# A nanobody against a putative pterin-4-alpha-carbinolamine dehydratase

This site asks a binder to cover leucine and isoleucine side chains that sit among acidic residues, on a surface made of helices and an adjoining loop. Burying the nonpolar groups can pay, but burying a carboxylate or backbone amide without a partner has a cost. The target is a putative pterin-4-alpha-carbinolamine dehydratase from an Elusimicrobiota bacterium. All structures and binding effects described here are computed, and none has been measured.

Target sequence: MESAQKELSELADLEFTPYHPGSPIPQDEGLSIILDQLGGGWSIDAKRRLVKEFRFKDFREALAFADRVGEFAESVHHHPEITVGWGFAKVSVWTHAIDGLCESDFVFAAKVDALE

Starting nanobody: QVKLEESGGGSVQAGGSLRLSCAASGHTIRYSIVGWFRQVPGKEREGVARILAGSYYTWYADSVRDRFTISQDNAKNTVYLQMNSLKLEDTAIYYCTLRLPAGGGGRPREDVWGQGTQVTVSS

Predicted complex (target, then binder):
Amino acid sequence: MESAQKELSELADLEFTPYHPGSPIPQDEGLSIILDQLGGGWSIDAKRRLVKEFRFKDFREALAFADRVGEFAESVHHHPEITVGWGFAKVSVWTHAIDGLCESDFVFAAKVDALE
Amino acid sequence: QVKLEESGGGSVQAGGSLRLSCAASGHTIRYSIVGWFRQVPGKEREGVARILAGSYYTWYADSVRDRFTISQDNAKNTVYLQMNSLKLEDTAIYYCTLRLPAGGGGRPREDVWGQGTQVTVSS
Repeated sequence: MESAQKELSELADLEFTPYHPGSPIPQDEGLSIILDQLGGGWSIDAKRRLVKEFRFKDFREALAFADRVGEFAESVHHHPEITVGWGFAKVSVWTHAIDGLCESDFVFAAKVDALE
Repeated sequence: QVKLEESGGGSVQAGGSLRLSCAASGHTIRYSIVGWFRQVPGKEREGVARILAGSYYTWYADSVRDRFTISQDNAKNTVYLQMNSLKLEDTAIYYCTLRLPAGGGGRPREDVWGQGTQVTVSS
């Protein structure tokens, strides 16, 4: 009986909607609370990007994952930076319009976890 | 202590509407996932709708999509569920839930649940 199970944030269930210009932007405390809801090894880097490195057996698996992330990004019109190397893919996402993070980036990240 | 109070349940004929309310106290709901579950006695609870409070990010079960609408009033620390075009199968006890951040010591997150409000749909 297969028992392997990854933990997925309930944020992954939410319907993705792009940032609406003029909407309130979470302050640092709010971002920290939402990051806690997301979990899953995501972090916020010094440039206010939401980042995670995914590990794989080899380059082929990492590239296949990056392709799935790319297809999802196209479907929701929200695009991360993706770095692929041997055994890893790093995903970096943010909202360009505000040069920072809002709720949409966290929903996006949660759905990327569901593609792994 | 965090508490959730549901209200707005009752009896209604099929095709009718009800609006449920969930008032939270002891915790500001903004940036938390607040949701509605329902349970028919003898069956497992099922998710109905969720919202990331303070935002417009929502989720609905397929069975209620386009009939139910979740919304919020942050000033009242309250979440609502507008239920339209009610069907017999919508009869259940409806529970509001709020997901709290994980506690100290590495324990899993814990959901806070209201006591439930009965919705009964008759033909």

Numbering is sequential along each chain, without an antibody scheme. Residues belong to the nanobody unless marked as the target's. Each variant is built on, and compared with, the best design so far, called the working design.

## CDR1 and CDR2 across the helices and loop

R30→S, in CDR1, reduces predicted binding. The arginine has no stable contact, and serine only grazes target I33. In CDR2, Y56 loses its hydrogen bond to the target H20 backbone, while L52 and Y57 each gain a contact. Any effect of position 30 therefore seems indirect.

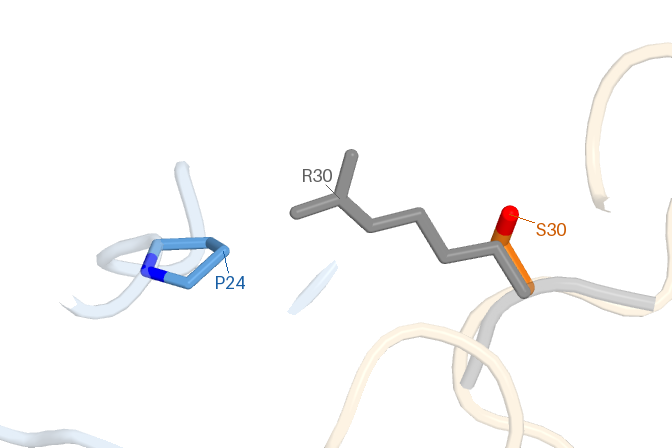
R30→S near target P24, with the old side chain gray, the new one orange and target residues blue. Each close-up shows one of several predicted models, with close polar atoms joined by dashes; a bond that most other predictions lack is treated as absent in the text.

L52→M, in CDR2, scores below the working design. Leucine packs against target L11 and E103. Methionine is longer and more flexible, but this variant yields no reliable pose from which to read a cause.

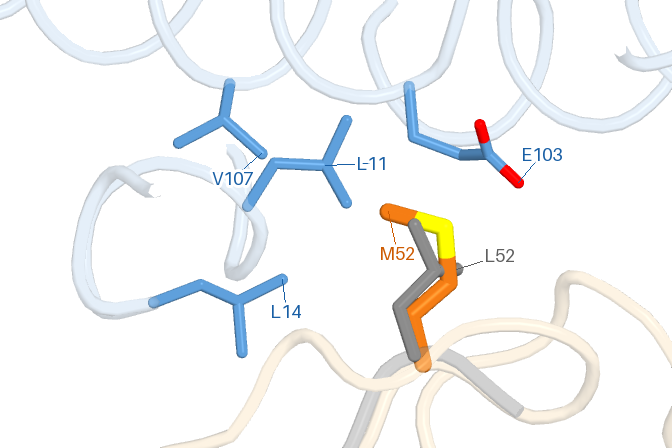
L52→M with target L11, L14, E103 and V107.

With Y57→L, also in CDR2, predicted affinity increases, and the variant becomes the working design. Tyrosine touches target L14, T17, E103, S104 and V107 and hydrogen-bonds to the target T17 backbone. Leucine keeps only the packing on target T17 and E103. Y56 also lets go of target H20, and R50 loses its salt bridge to target D13. These losses do not explain the gain, though a compact nonpolar side chain may fit between loop and helix more easily than a ring.

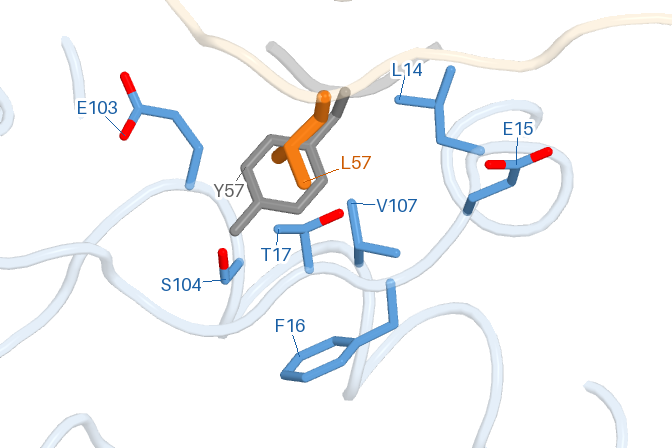
Y57→L with target L14, T17, E103, S104 and V107.

Y31→L + I33→F, both in CDR1, sharply reduces predicted binding. Leucine keeps the tyrosine's contacts with target G30 and I33 but misses target I34. F33 adds target L14 to the isoleucine's contacts with target E10 and L11, while L52 loses both its packing partners. The larger residue may displace CDR2, but this pairing cannot apportion the loss.

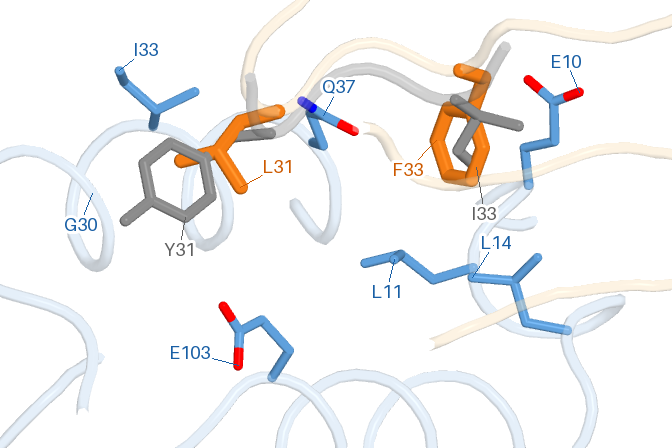
Y31→L + I33→F with target E10, L11, L14, G30 and I33.

R30→L leaves predicted binding essentially unchanged and is not retained. Neither side chain holds a lasting contact with the target. Since leucine is tolerated, lost charge alone is unlikely to explain the serine result.

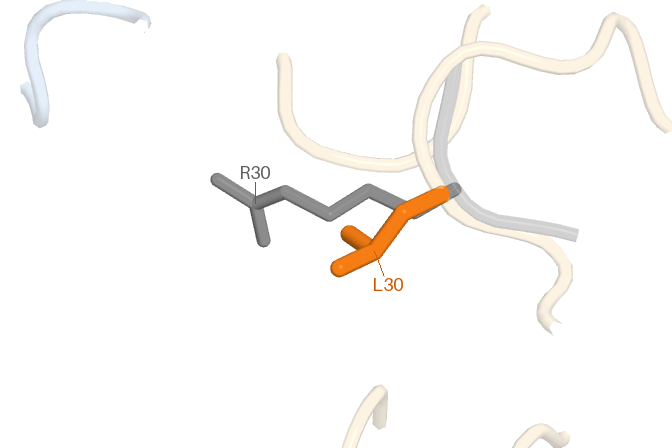
R30→L, with no target residue close enough to be drawn.

Predicted affinity decreases with L52→I. Isoleucine preserves the packing on target L11 and E103 and adds target L14, and Y56 and L57 gain contacts too. The contacts offer no explanation, but with methionine also scoring lower, this position may depend on leucine's particular shape.

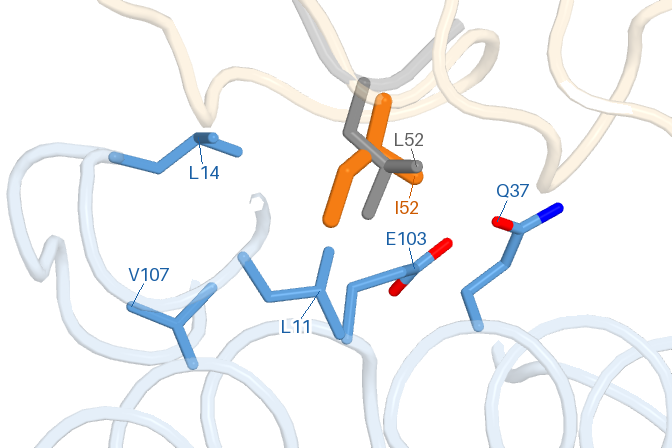
L52→I with target L11, L14, E103 and V107.

Y31→F scores below the working design. The ring still lies on target G30, I33 and I34, but the backbone hydrogen bond from position 31 to target Q37 disappears. Only a hydroxyl has been removed, so that group may help position the residue.

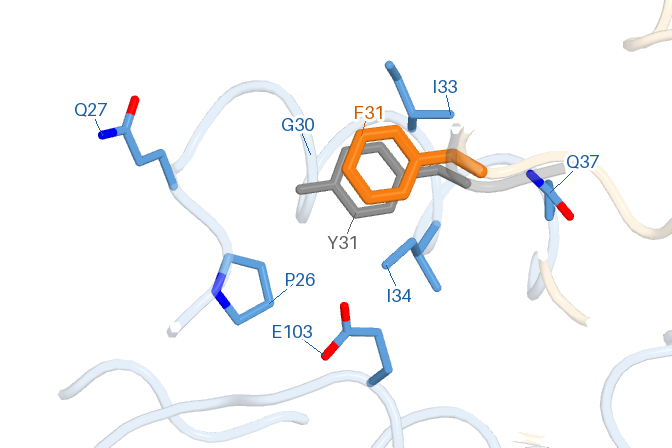
Y31→F with target P26, G30, I33, I34 and Q37.

## Around target D36 and Q37

R30→L + S32→I improves predicted binding, and both CDR1 mutations carry forward. L30 merely brushes target I33, and I32, like the serine before it, makes only glancing contact with target Q37. The larger changes lie elsewhere: new backbone hydrogen bonds join I33 to target Q37 and A102 to target D36. R50 regains target D13, while R99 loses its packing and salt bridge with target E10. Because R30→L alone is neutral, S32→I is the likelier contributor, alone or through the pairing, perhaps by settling the loops against the helix.

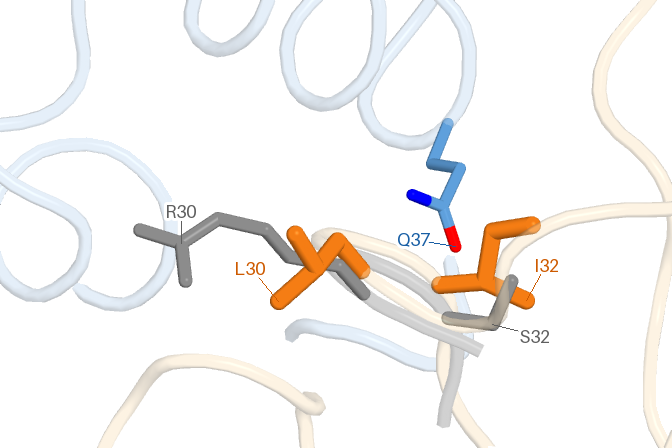
R30→L + S32→I with target Q37.

L57→F + A102→T, in CDR2 and CDR3, lowers predicted affinity. Phenylalanine spreads beyond leucine's contacts to target L14, F16, S104 and V107, and threonine adds a second hydrogen bond to target D36. However, Y31 and I33 both lose their backbone bonds to target Q37. The local gains may come at the expense of CDR1, and either mutation could be responsible.

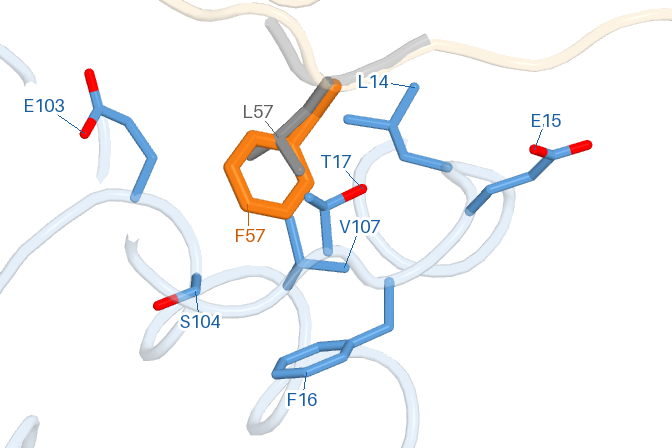
L57→F with target L14, F16, T17, E103, S104 and V107.

A102→F scores above the working design and replaces it. Alanine offers only its backbone bond to target D36. Phenylalanine keeps that bond and packs on target S32, I33 and D36, while neighboring P101 gains target I33. L52 loses target L11, but covering this stretch of helix with a broad nonpolar ring plausibly outweighs that.

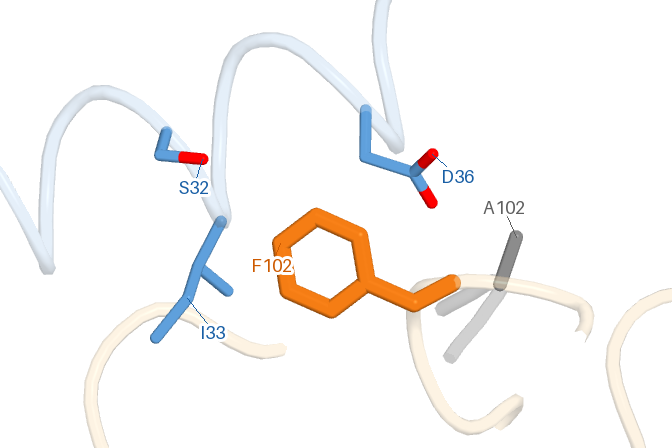
A102→F with target S32, I33 and D36.

## The CDR2 turn and the CDR3 flank

Predicted binding falls steeply with S55→H + T58→V in CDR2. Histidine packs on target E103 as serine does, and valine preserves the backbone pairing with target E15. Between them, Y56 loses its packing on target H20 and the hydrogen bonds it makes in the working design to the backbone of target P18 and H20. A shifted turn could explain the drop, though neither mutation is isolated.

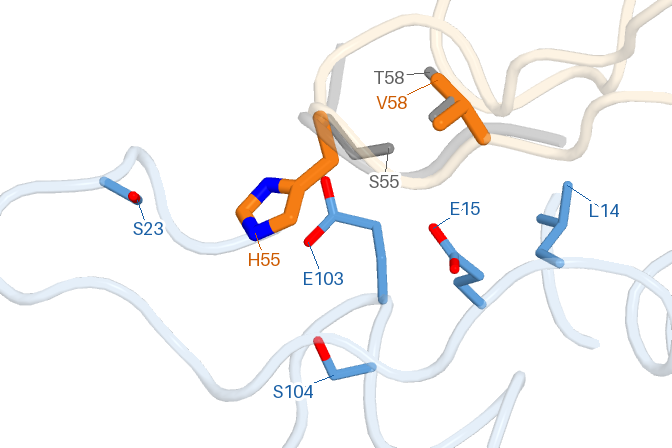
S55→H + T58→V with target L14, E15, S23, E103 and S104.

R109→Q, in CDR3, reduces predicted binding. Arginine packs on target Q37, whereas the shorter, neutral glutamine finds no stable partner. P101 also loses target I33, and F102 loses its backbone bond to target D36, suggesting that arginine helps hold CDR3 against the helix.

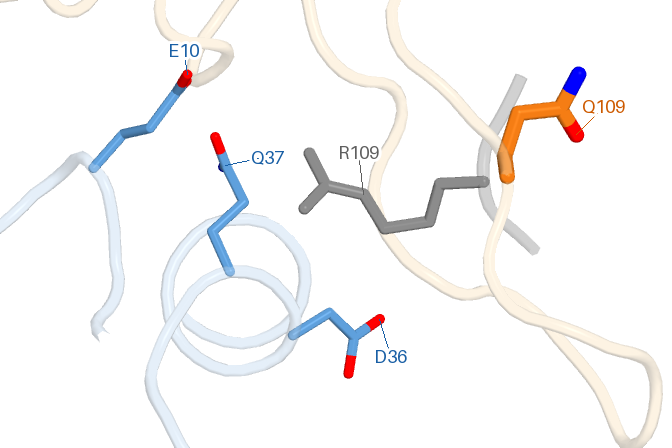
R109→Q with target E10, D36 and Q37.

G54→T, in CDR2, scores far below the working design. Threonine turns glycine's slight contact with target E103 into a hydrogen bond, but Y56 again loses its bonds to the backbone of target P18 and H20. Glycine allows backbone angles that a beta-branched residue resists, and the turn may need them to place Y56.

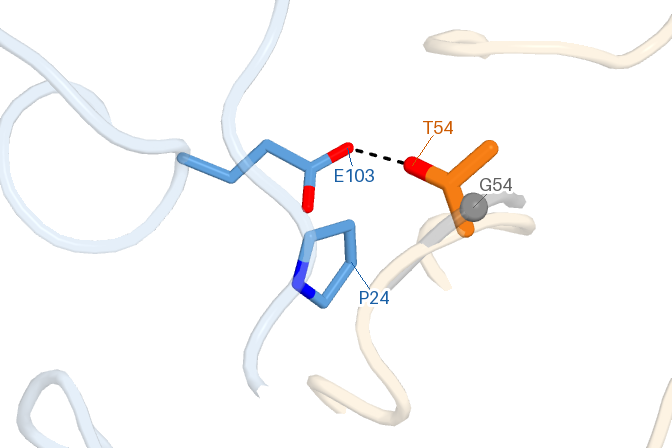
G54→T with target P24 and E103.

## Packing around target I33 and T17

Y31→I causes a large decrease in predicted affinity. In the working design, tyrosine reaches target P26 as well as target G30, I33 and I34. Isoleucine keeps the latter contacts but falls short of the proline. The backbone bonds from I33 to target Q37 and from F102 to target D36 also disappear, so the ring may steady more than its own patch.

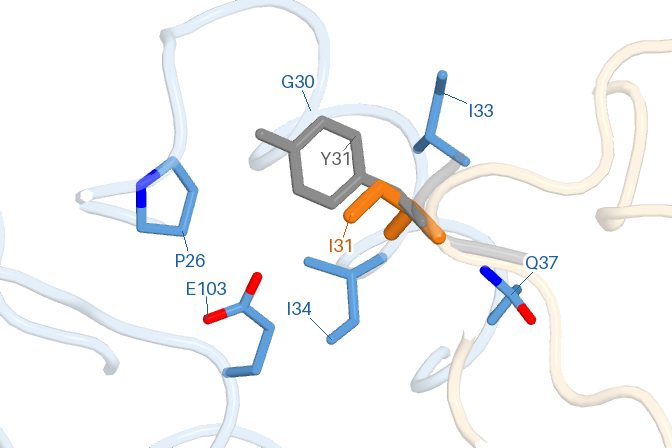
Y31→I with target P26, G30, I33, I34 and Q37.

With L30→F + L57→T, predicted binding is reduced. F30, like leucine, only skims target I33. T57 trades leucine's packing on target T17 and E103 for target L14, and Y56 loses target T17 and its bonds to the loop backbone. Threonine may be too small or polar here, though F30 could also contribute.

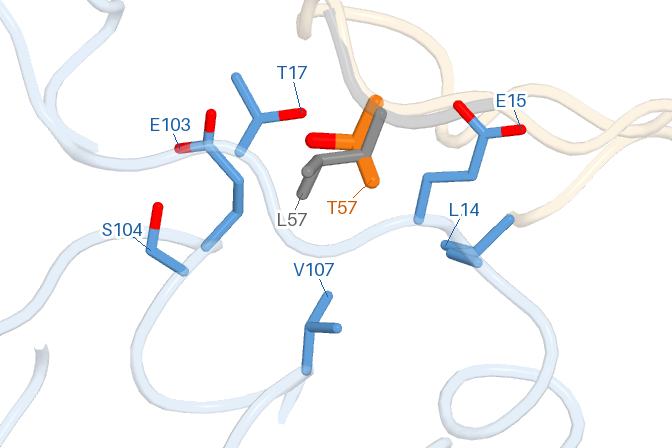
L57→T with target L14, E15, T17, E103, S104 and V107.

F102→I scores below the working design. The packing on target S32, I33 and D36 vanishes along with the backbone bond, and P101 loses target I33. Being nonpolar appears insufficient without the ring's reach and flat face.

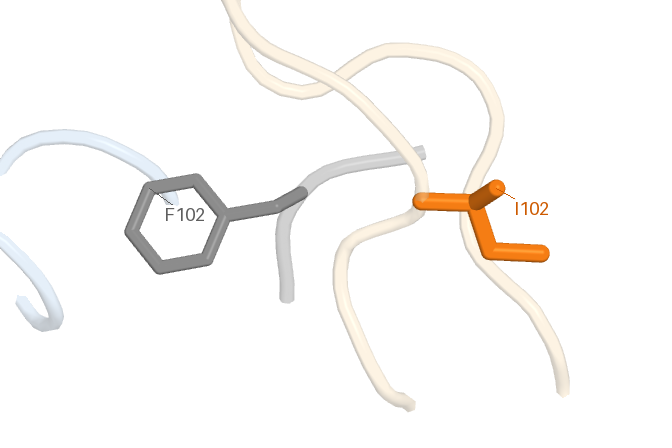
F102→I, with the old binder laid onto the new pose and no target residue close enough to be drawn.

Y31→L on its own greatly reduces predicted binding. Leucine retains target G30, I34 and the backbone bond to target Q37, but loses target P26 and I33. As with isoleucine, an aliphatic side chain seems unable to cover the tyrosine's surface. This mutation may also account for much of the drop seen when it accompanies I33→F.

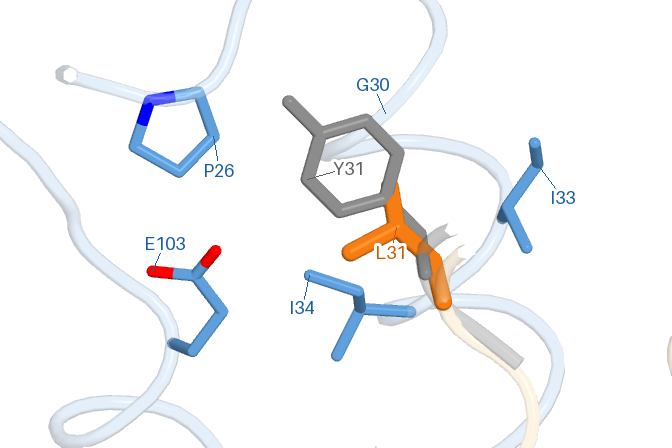
Y31→L with target P26, G30, I33, I34 and E103.

## What the site asks of a binder

The best design carries R30→L + S32→I + Y57→L + A102→F. It scores far above the starting nanobody, and its interface is predicted with confidence.

Final sequence: QVKLEESGGGSVQAGGSLRLSCAASGHTILYIIVGWFRQVPGKEREGVARILAGSYLTWYADSVRDRFTISQDNAKNTVYLQMNSLKLEDTAIYYCTLRLPFGGGGRPREDVWGQGTQVTVSS

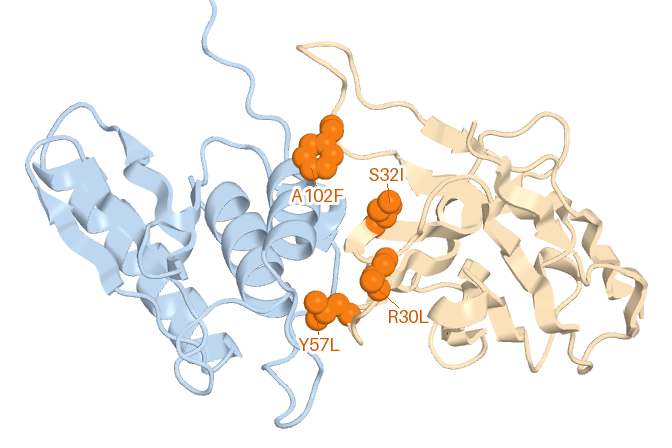
The final complex, with the target pale blue, the binder pale orange and side chains that differ from the start as orange spheres.

The predictions favor two aromatic residues on the helix around target I33: tyrosine at 31 and phenylalanine at 102, with aliphatic replacements scoring lower at both. R109 appears to support this arrangement, as do backbone bonds to target D36 and Q37. Isoleucine at 32 is favored alongside leucine at 30, although neither makes much direct contact.

In CDR2, the predictions favor leucine at 52 and 57 and glycine at 54, with S55 and T58 left in place so that Y56 can meet the target loop. I33 on target E10 and L11, W59 on target D13 and L14, and the salt bridge from R50 to target D13 complete the modelled interface, though none is tested alone.

The changes to avoid are those that shrink the aromatic residues, crowd the CDR2 turn, or add a local contact while loosening backbone hydrogen bonds elsewhere. On this target, more contacts often fail to bring higher predicted affinity.